# A helical minibinder for a pyridoxamine 5'-phosphate oxidase domain

The surface covered by the binder consisted of β-strands bearing two tryptophans, bordered by helices and polar loops. It belonged to a pyridoxamine 5'-phosphate oxidase N-terminal domain-containing protein, and the 69-residue binder met it mainly through its second and fourth helices.

Target sequence: MTVTAIDTTSDLGSRAASRLRDEPVLWFVSVDPHDAPQPTPVWFLWDGADEVVVKSQPRTAKLRNVRGNARVAVHLNSTRSGDDVVVLTGTAAIDDVGLSPDERTAYDAKYAEGIRGLGMTADGFHEDYSVTVRVRLERLRGY

Starting binder: MLEQLKPYVEDPEEFEKLLQNMKAAADDEEFAQKFIEAVKEQAKGGKKLSVAQIAFIYQRVYDKYQFEQ

This is the structural model for those sequences.
């Protein structure tokens, strides 16, 4: 058992937990084959502890990057002046098993409007975004 | 350049937060044009898009664009 990076007894940890539960967009930062950090926004589901799950189409830059270097960072949007910073560093792995039924239910509930607004069904979304990436959250920084 | 997307979004203030990170993350005119075109295509028919949908389109375009580089 690793120590969870998100300590909800602290102000920062409590705010991070609330935002990871409620916010729709997380920035996922991976390292490309030229050692350059590459941020991209993703949809995600937080398990309430130390893991977020991200869904991807096959053959994407984020998957290539994770295969080459598992070290990643994720972060939420800050304010324009650089306040409300939440950054987590961690390790990403491509998961061949996929979402559990409980995870699928929670993911679909979180993104129902987004999926429908893009003209997709939930089943169609998961058929297209068939690759699951799991990020173990290791260290929280912010203010 | 990306400011032209504001008429296509449901919540321009929330979009502004996302936009500031997009500018910091990708200052590539070719990518920006591909992303803009994808958003306009999705919004065809007069629909406005949520921030979650805009972010999804961004990562879909970016992943393909960056994978091909």
């Amino acid at each position: 058992m690793t120590v969870t990076a998100i300590d909800t007894t602290s102000d920062l940890g409590s705010r991070a937990a609330s935002r990871l539960r409620d916010e729709p967009v997380l920035w996922f930062v991976s390292v490309d084959p030229h050692d350059a950090p590459q941020p991209t926004p993703v949809w995600f589901l937080w398990d309430g502890a130390d893991e977020v799950v991200v869904k991807s189409q096959p053959r994407t830059a984020k998957l290539r990057n994770v295969r080459g270097n598992a070290r990643v960072a994720v972060h939420l949007n800050s304010t324009r002046s650089g306040d409300d910073v939440v950054v987590l560093t961690g390790t990403a792995a491509i998961d061949d098993v996929g979402l559990s039924p409980d995870e699928r239910t929670a993911y679909d509930a979180k993104y129902a409007e987004g999926i429908r607004g893009l003209g997709m069904t939930a089943d169609g979304f998961h058929e297209d975004y068939s690759v699951t990436v799991r990020v173990r959250l290791e260290r929280l920084r912010g203010y | 350049m990306l400011e032209q997307l504001k008429p296509y979004v449901e919540d321009p203030e929330e979009f502004e937060k996302l936009l500031q990170n997009m500018k910091a993350a990708a200052d590539d005119e070719e990518f920006a044009q591909k992303f803009i075109e994808a958003v306009k295509e999705q919004a065809k028919g007069g629909k406005k898009l949520s921030v979650a949908q805009i972010a999804f389109i961004y990562q879909r375009v970016y992943d393909k664009y960056q994978f091909e580089q």

All structures and effects described here were computed, so each verdict reflects a prediction and not an experiment. Each round mutated the working design, the best binder up to that point, and was judged against it. Mutations were carried forward only where stated.

## The hydrophobic patch and a binder loop

Round 1 tested Phe56→His in helix 4, where the phenyl ring lay against a hydrophobic patch formed by target Trp43, Leu118, Met120, Phe125 and Tyr129. Predicted binding was reduced. Histidine hydrogen-bonded to Tyr129 but lost Met120, suggesting that this bond did not repay the lost nonpolar packing.

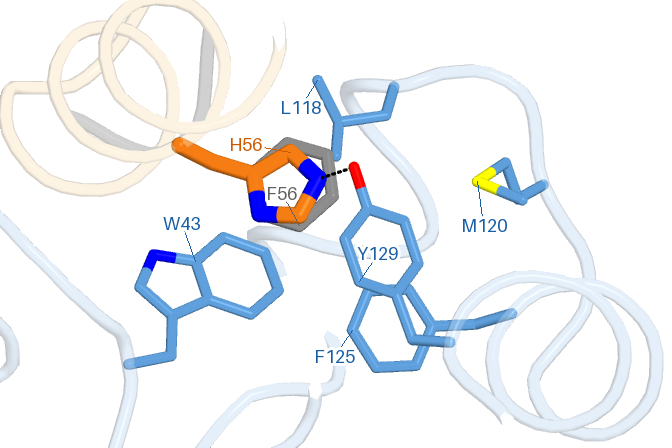
Phe56→His, with the old side chain gray, the new one orange, and target Trp43, Leu118, Met120, Phe125 and Tyr129 blue. These views use one predicted model apiece and draw its polar contacts as dashes; a bond that most other predictions lack is treated as absent in the text.

Round 2 introduced Asp27→Pro at a loop position with no consistent target contact. The mutation was computed to be strongly favorable and entered the working design. Proline made no steady contact either, and binder Lys17 lost its packing against target Asn77, so the contacts do not explain the gain. Proline may have stiffened the loop following helix 2.

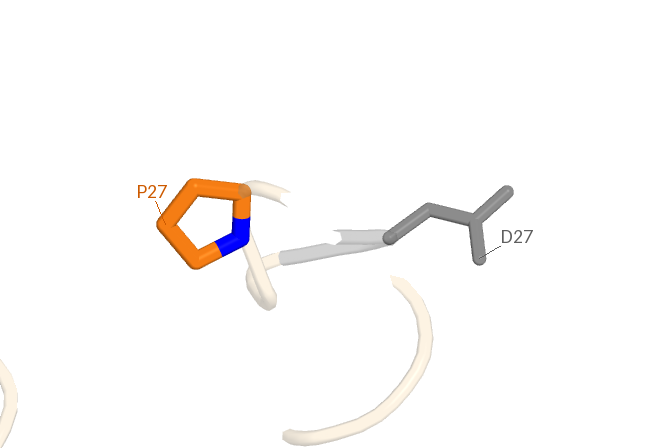
Asp27→Pro, with the old binder superimposed on the new pose and no target residue near enough to show.

## Helix 4 across the strands

Round 3 combined Met22→Val/Ala52→Trp/Phe56→Tyr. The methionine had touched target Trp27, the alanine Pro24 and Trp43, and the phenylalanine the patch. The set was predicted to impair binding severely. No reliable binding pose emerged; crowding by the new tryptophan is plausible, but its effect was not isolated.

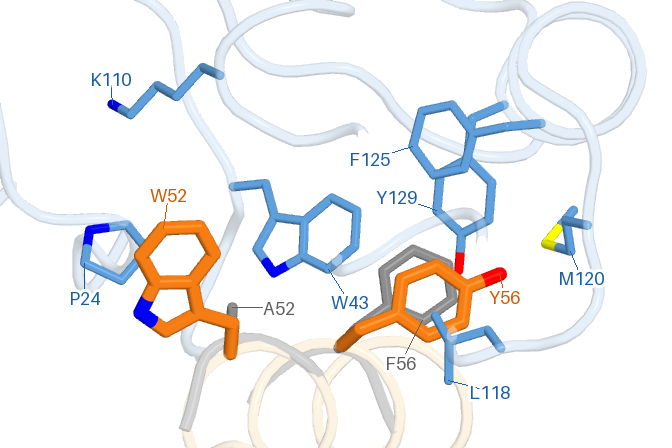
Phe56→Tyr and Ala52→Trp near target Pro24, Trp43, Leu118 and Tyr129.

Round 4 paired Phe56→His/Gln66→Phe, changing the ring in the patch and a glutamine whose backbone hydrogen-bonded to target Arg64. The pair was predicted to be deleterious. Histidine again exchanged target Met120 for a bond to Tyr129, while the new phenylalanine only grazed Gln38, Ala61 and Arg64, apparently offering little compensation.

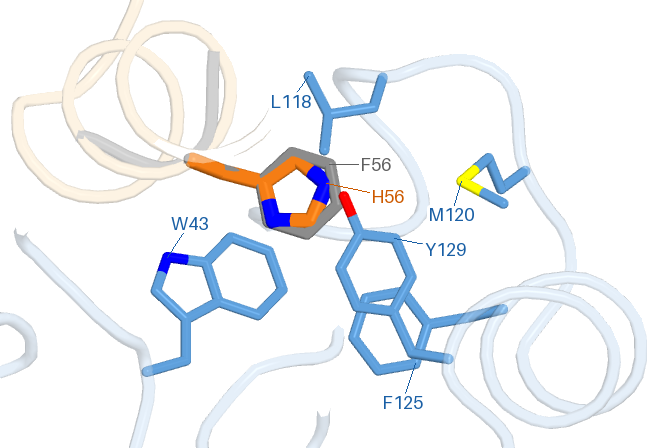
Phe56→His among target Trp43, Met120 and Tyr129.

In round 5, Ala55→Tyr/Ile57→Met/Tyr62→Leu replaced an alanine against target Val25 and Pro41, an isoleucine against Leu118, and a tyrosine that touched Thr40 and hydrogen-bonded to Gln38. Predicted binding was greatly reduced. The binder could not be placed with confidence, perhaps because tyrosine overfilled the alanine's space.

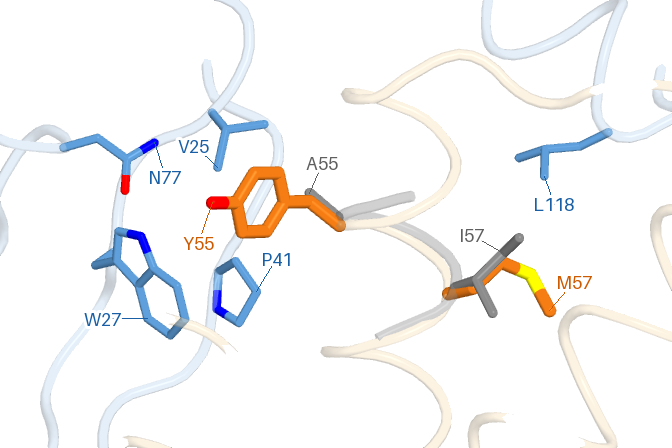
Ala55→Tyr and Ile57→Met near target Val25, Pro41 and Leu118.

Round 6 made Gln20→Ile/Gln59→Phe/Tyr62→Ile. The first glutamine had touched target Arg80; the second had met Val42 and hydrogen-bonded to Lys62; the tyrosine had engaged Gln38 and Thr40. This combination was computed to be highly unfavorable. Without a trustworthy pose, removal of two hydrogen-bonding groups from helix 4 remains only a possible cause.

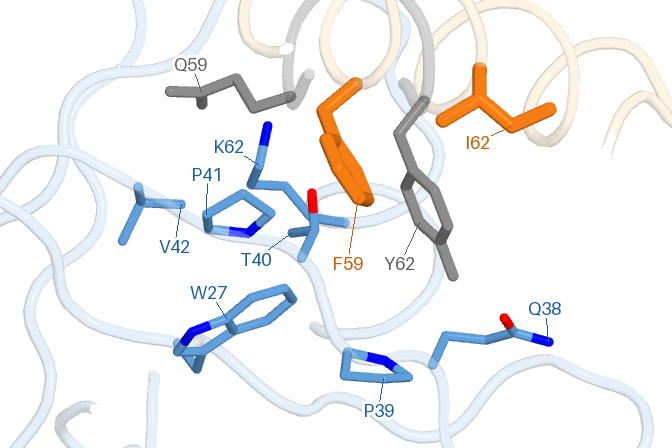
Gln59→Phe and Tyr62→Ile near target Gln38, Thr40, Val42 and Lys62.

## The polar loop and the rim of the patch

Round 7 tested Lys17→Tyr/Ala25→Ser in helix 2. The lysine had brushed target Asn77 and Ser78, and the alanine had rested on Trp27 and Pro39. The pair was predicted to impair binding. Tyrosine reached target Thr79 and serine kept the alanine's partners, leaving no clear explanation in the contacts.

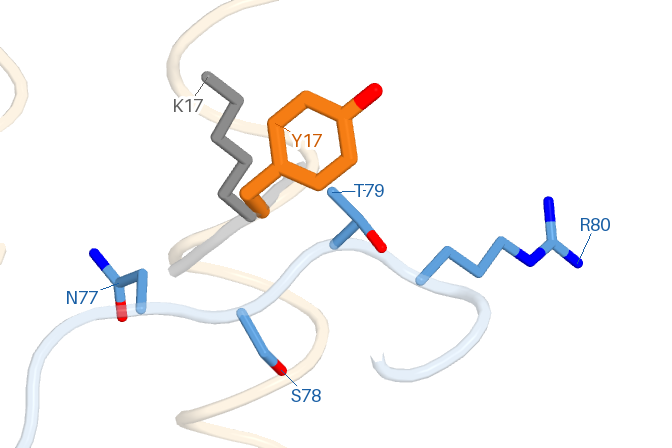
Lys17→Tyr beside target Asn77, Ser78, Thr79 and Arg80.

Round 8 introduced Gln42→Met/Phe56→Gln, altering a helix 3 contact with target Leu118 and the ring in the patch. The result was computed to be unfavorable. Methionine retained Leu118, but the new glutamine missed target Met120 and Phe125, and binder Ile57 parted from Leu118. Thinner hydrophobic packing may have contributed.

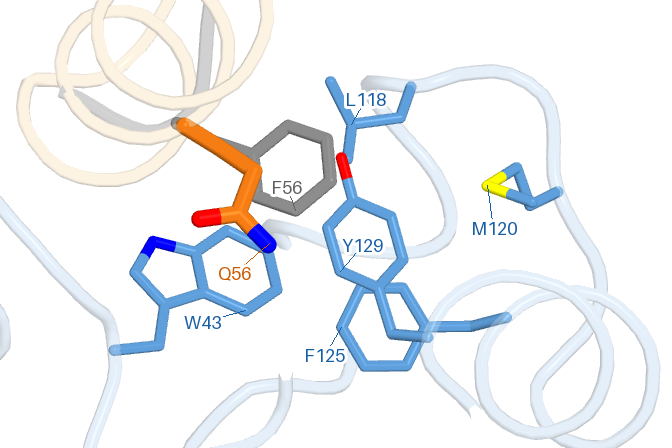
Phe56→Gln among target Leu118, Met120 and Phe125.

In round 9, Lys17→Glu/Phe56→Ile/Phe67→Tyr changed the lysine near target Asn77, the ring in the patch, and another ring against target Arg59, Thr60 and Ala61. Predicted binding fell. Tyrosine preserved those three contacts, but glutamate approached the like-charged target Asp84, isoleucine missed Met120, and binder Ile57 again left target Leu118. Repulsion or poorer packing could have been responsible.

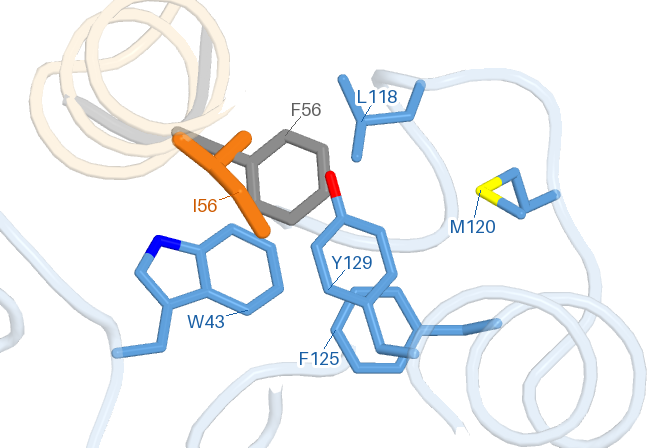
Phe56→Ile among target Trp43, Leu118 and Met120.

Round 10 tried Ile57→Tyr, at a residue resting on target Leu118. The mutation was predicted to be neutral. Tyrosine kept that contact, although binder Gln42 lost it and binder Gln53 lost a hydrogen bond to the backbone of target Glu113. The rim seemed to accommodate a larger residue without profiting from it.

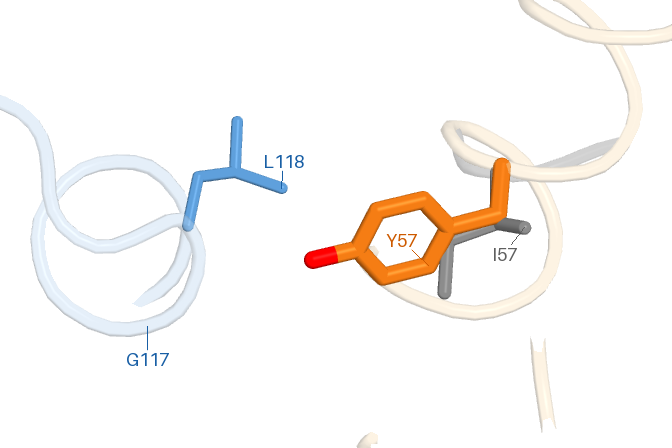
Ile57→Tyr beside target Gly117 and Leu118.

Round 11 examined Lys17→Glu alone, where lysine had only skimmed target Asn77 and Ser78. Predicted binding was essentially unchanged. Glutamate lay against both and Thr79, suggesting that a positive charge was dispensable here.

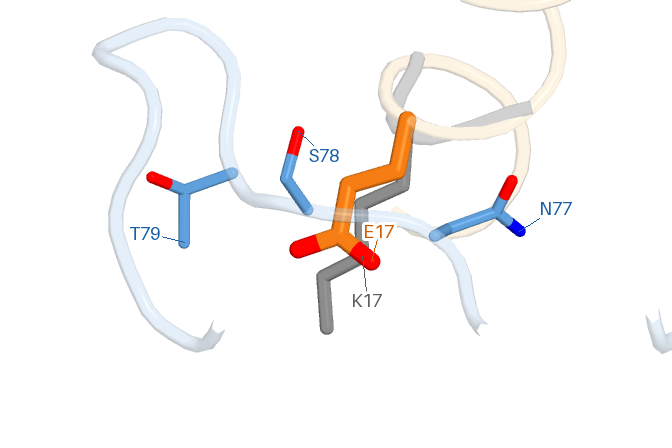
Lys17→Glu beside target Asn77, Ser78 and Thr79.

Round 12 made Lys17→His at the same lightly engaged position. This was predicted to be deleterious. Histidine made only glancing contact with target Asn77, Ser78 and Thr79; a ring may adapt to this loop less readily than a flexible, charged chain.

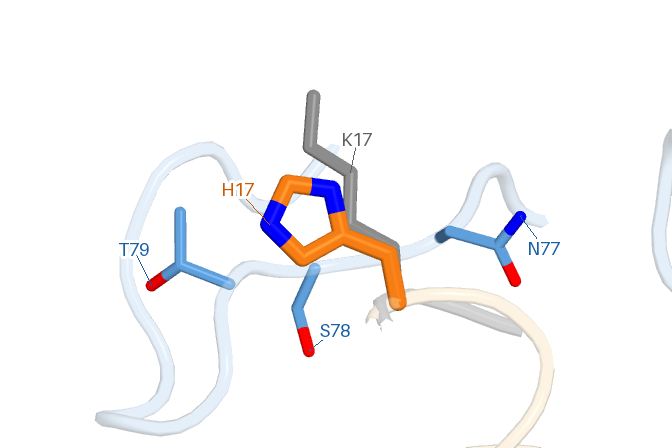
Lys17→His beside target Asn77, Ser78 and Thr79.

## Along the face of helix 4

Round 13 combined Phe56→Asp/Tyr62→Ile, replacing the ring in the patch and the tyrosine at target Gln38 and Thr40. Predicted binding improved, and both mutations entered the working design. Aspartate touched target Trp43 and Leu118 and hydrogen-bonded to Tyr129, but lost Met120 and Phe125; isoleucine kept only Thr40. These sparser contacts do not readily explain the gain, and neither mutation can be credited alone.

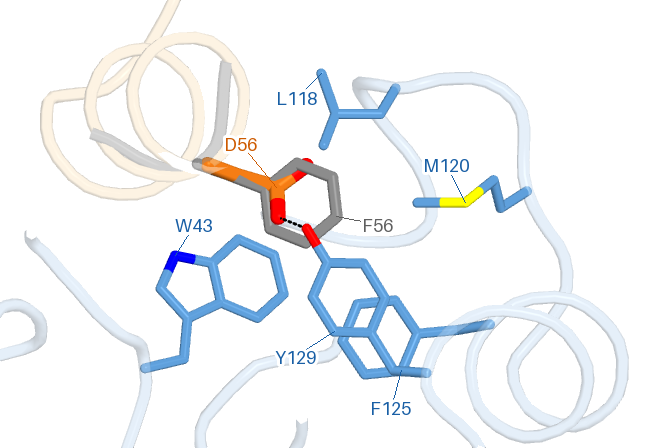
Phe56→Asp among target Trp43, Leu118 and Tyr129.

Round 14 applied Asp56→Phe/Ile62→Phe/Phe67→Glu to the aspartate in the patch, the isoleucine on target Thr40, and the ring against Arg59, Thr60 and Ala61. The set was predicted to be beneficial and was carried forward. Binder Phe56 regained the whole patch, Phe62 met target Thr40, and Glu67 scarcely reached target Arg59. Restored hydrophobic packing may have outweighed the losses, which included a salt bridge from binder Arg60 to target Asp128, but the three effects were not separated.

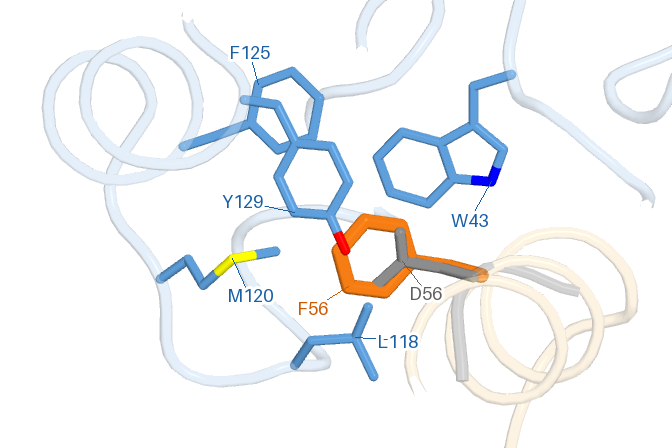
Asp56→Phe among target Trp43, Leu118, Met120, Phe125 and Tyr129.

Round 15 tested Asn21→Gln/Gln59→Glu. The asparagine had lain on target Trp27 and hydrogen-bonded to Asn77 and the Ser78 backbone; the glutamine had touched Val42 and bonded to Lys62. The pair was computed to be unfavorable. Glutamate formed a salt bridge with target Lys62, while the new glutamine bonded to Ser78 but no longer to Asn77. The altered bonding or the cost of desolvating a charge could account for the decline.

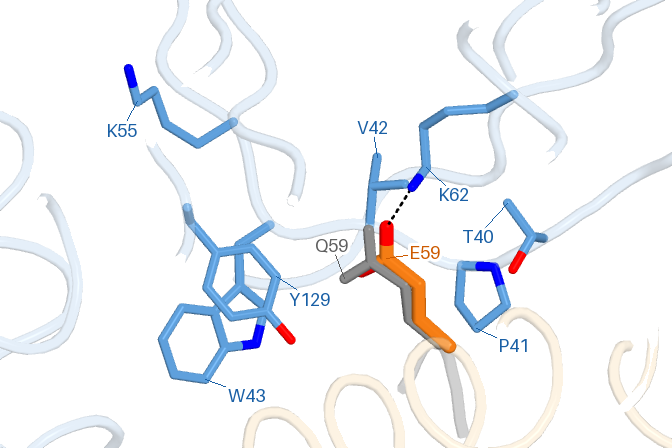
Gln59→Glu near target Val42, Lys55 and Lys62.

Round 16 introduced Ala52→Ile, where alanine sat against target Pro24 and Trp43 and bonded to the latter through its backbone. Predicted binding dropped sharply. Isoleucine retained these interactions and added target Tyr111, while contacts shifted as far away as binder helix 2. The branched side chain probably disturbed the seating of the binder.

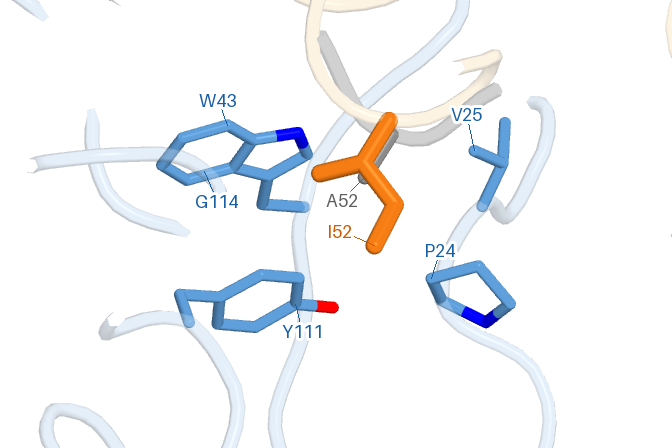
Ala52→Ile near target Pro24, Trp43 and Tyr111.

In round 17, Gln33→Lys/Phe56→Ile changed a helix 3 residue without a stable target partner and the ring in the patch. The pair was predicted to be strongly deleterious. Lysine found no partner either, isoleucine missed target Met120 and Phe125, and binder Gln53 lost its bonds to the backbone of target Glu113 and Gly114. A poorer fit around the patch seems likely, although the lysine may also have mattered.

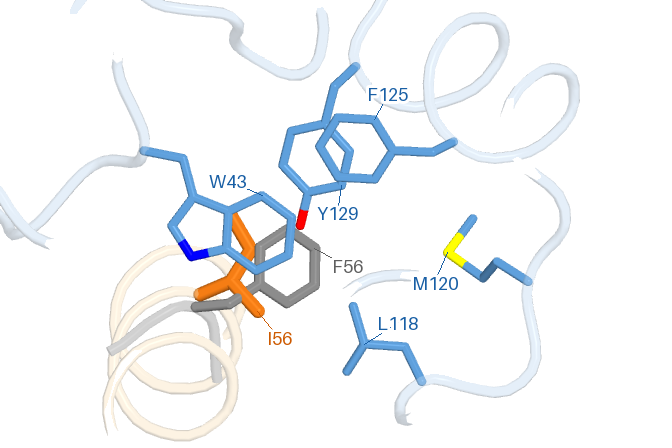
Phe56→Ile among target Trp43, Met120 and Phe125.

## Helix 2 and the polar loop

Round 18 made Lys17→Leu/Met22→Tyr. By then the lysine lay along target Asn77, Ser78 and Thr79 and formed a salt bridge with Asp84, close to the like-charged Arg19; the methionine touched Trp27. The mutations were predicted to impair binding markedly. Tyrosine kept target Trp27, but leucine merely brushed Ser78 and Arg80, and binder Gln20 and Asn21 lost loop contacts. Either mutation might have loosened helix 2 from the loop.

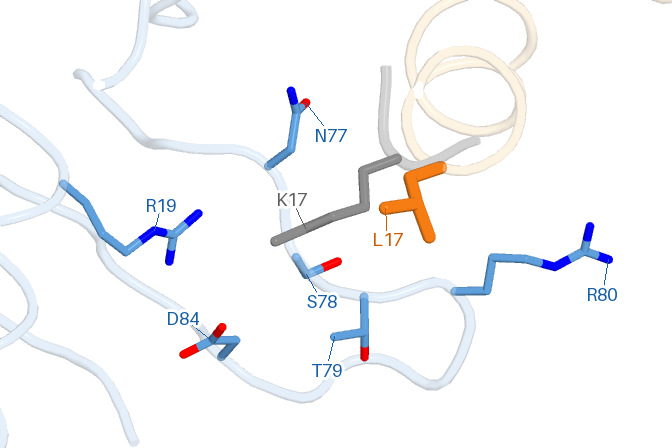
Lys17→Leu near target Ser78, Arg80 and Asp84.

Round 19 tried Lys17→Arg at the same salt-bridging lysine. Predicted binding was about the same, and lysine stayed. Arginine preserved the contacts, including the proximity to target Arg19, and added a hydrogen bond to the Asn77 backbone. Such a bond may offer little over bonding to water.

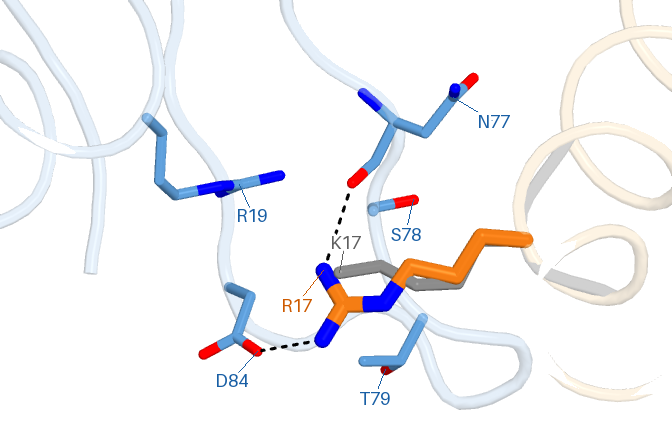
Lys17→Arg near target Arg19, Asn77 and Asp84.

## The interface as a whole

The best design was that of round 14, which differed from the start by Asp27→Pro/Tyr62→Phe/Phe67→Glu. Its interface was modelled with confidence, and its predicted binding was much improved.

Final binder: MLEQLKPYVEDPEEFEKLLQNMKAAAPDEEFAQKFIEAVKEQAKGGKKLSVAQIAFIYQRVFDKYQEEQ

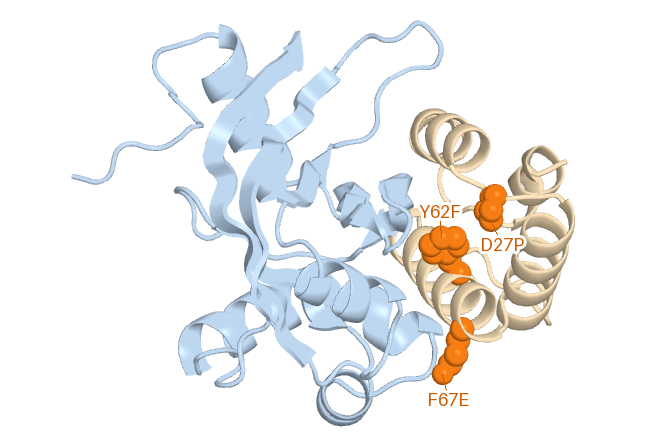
The final complex, with the target pale blue, the binder pale orange, and side chains differing from the start as orange spheres.

The predictions favored a binder that laid helix 4 across the target's strands, with Phe56 covering the hydrophobic patch. Histidine was inferior there, and aspartate advanced only alongside a second mutation. Binder position 52 favored a small alanine, as position 55 may have, while Gln53 and Gln59 supplied hydrogen bonds and Asp63 paired with target Lys62. Binder position 62 accepted a hydrophobic residue without a hydroxyl, and position 67 did not require a ring.

On helix 2, binder Asn21 and Met22 covered target Trp27, and position 17 did best with a flexible, charged side chain. Proline was strongly favored at binder position 27, away from the contacts. The predictions argued against bulk at position 52, histidine at 17 or 56 and, less certainly, hydrophobic replacements for the polar residues facing the target's loop and Lys62.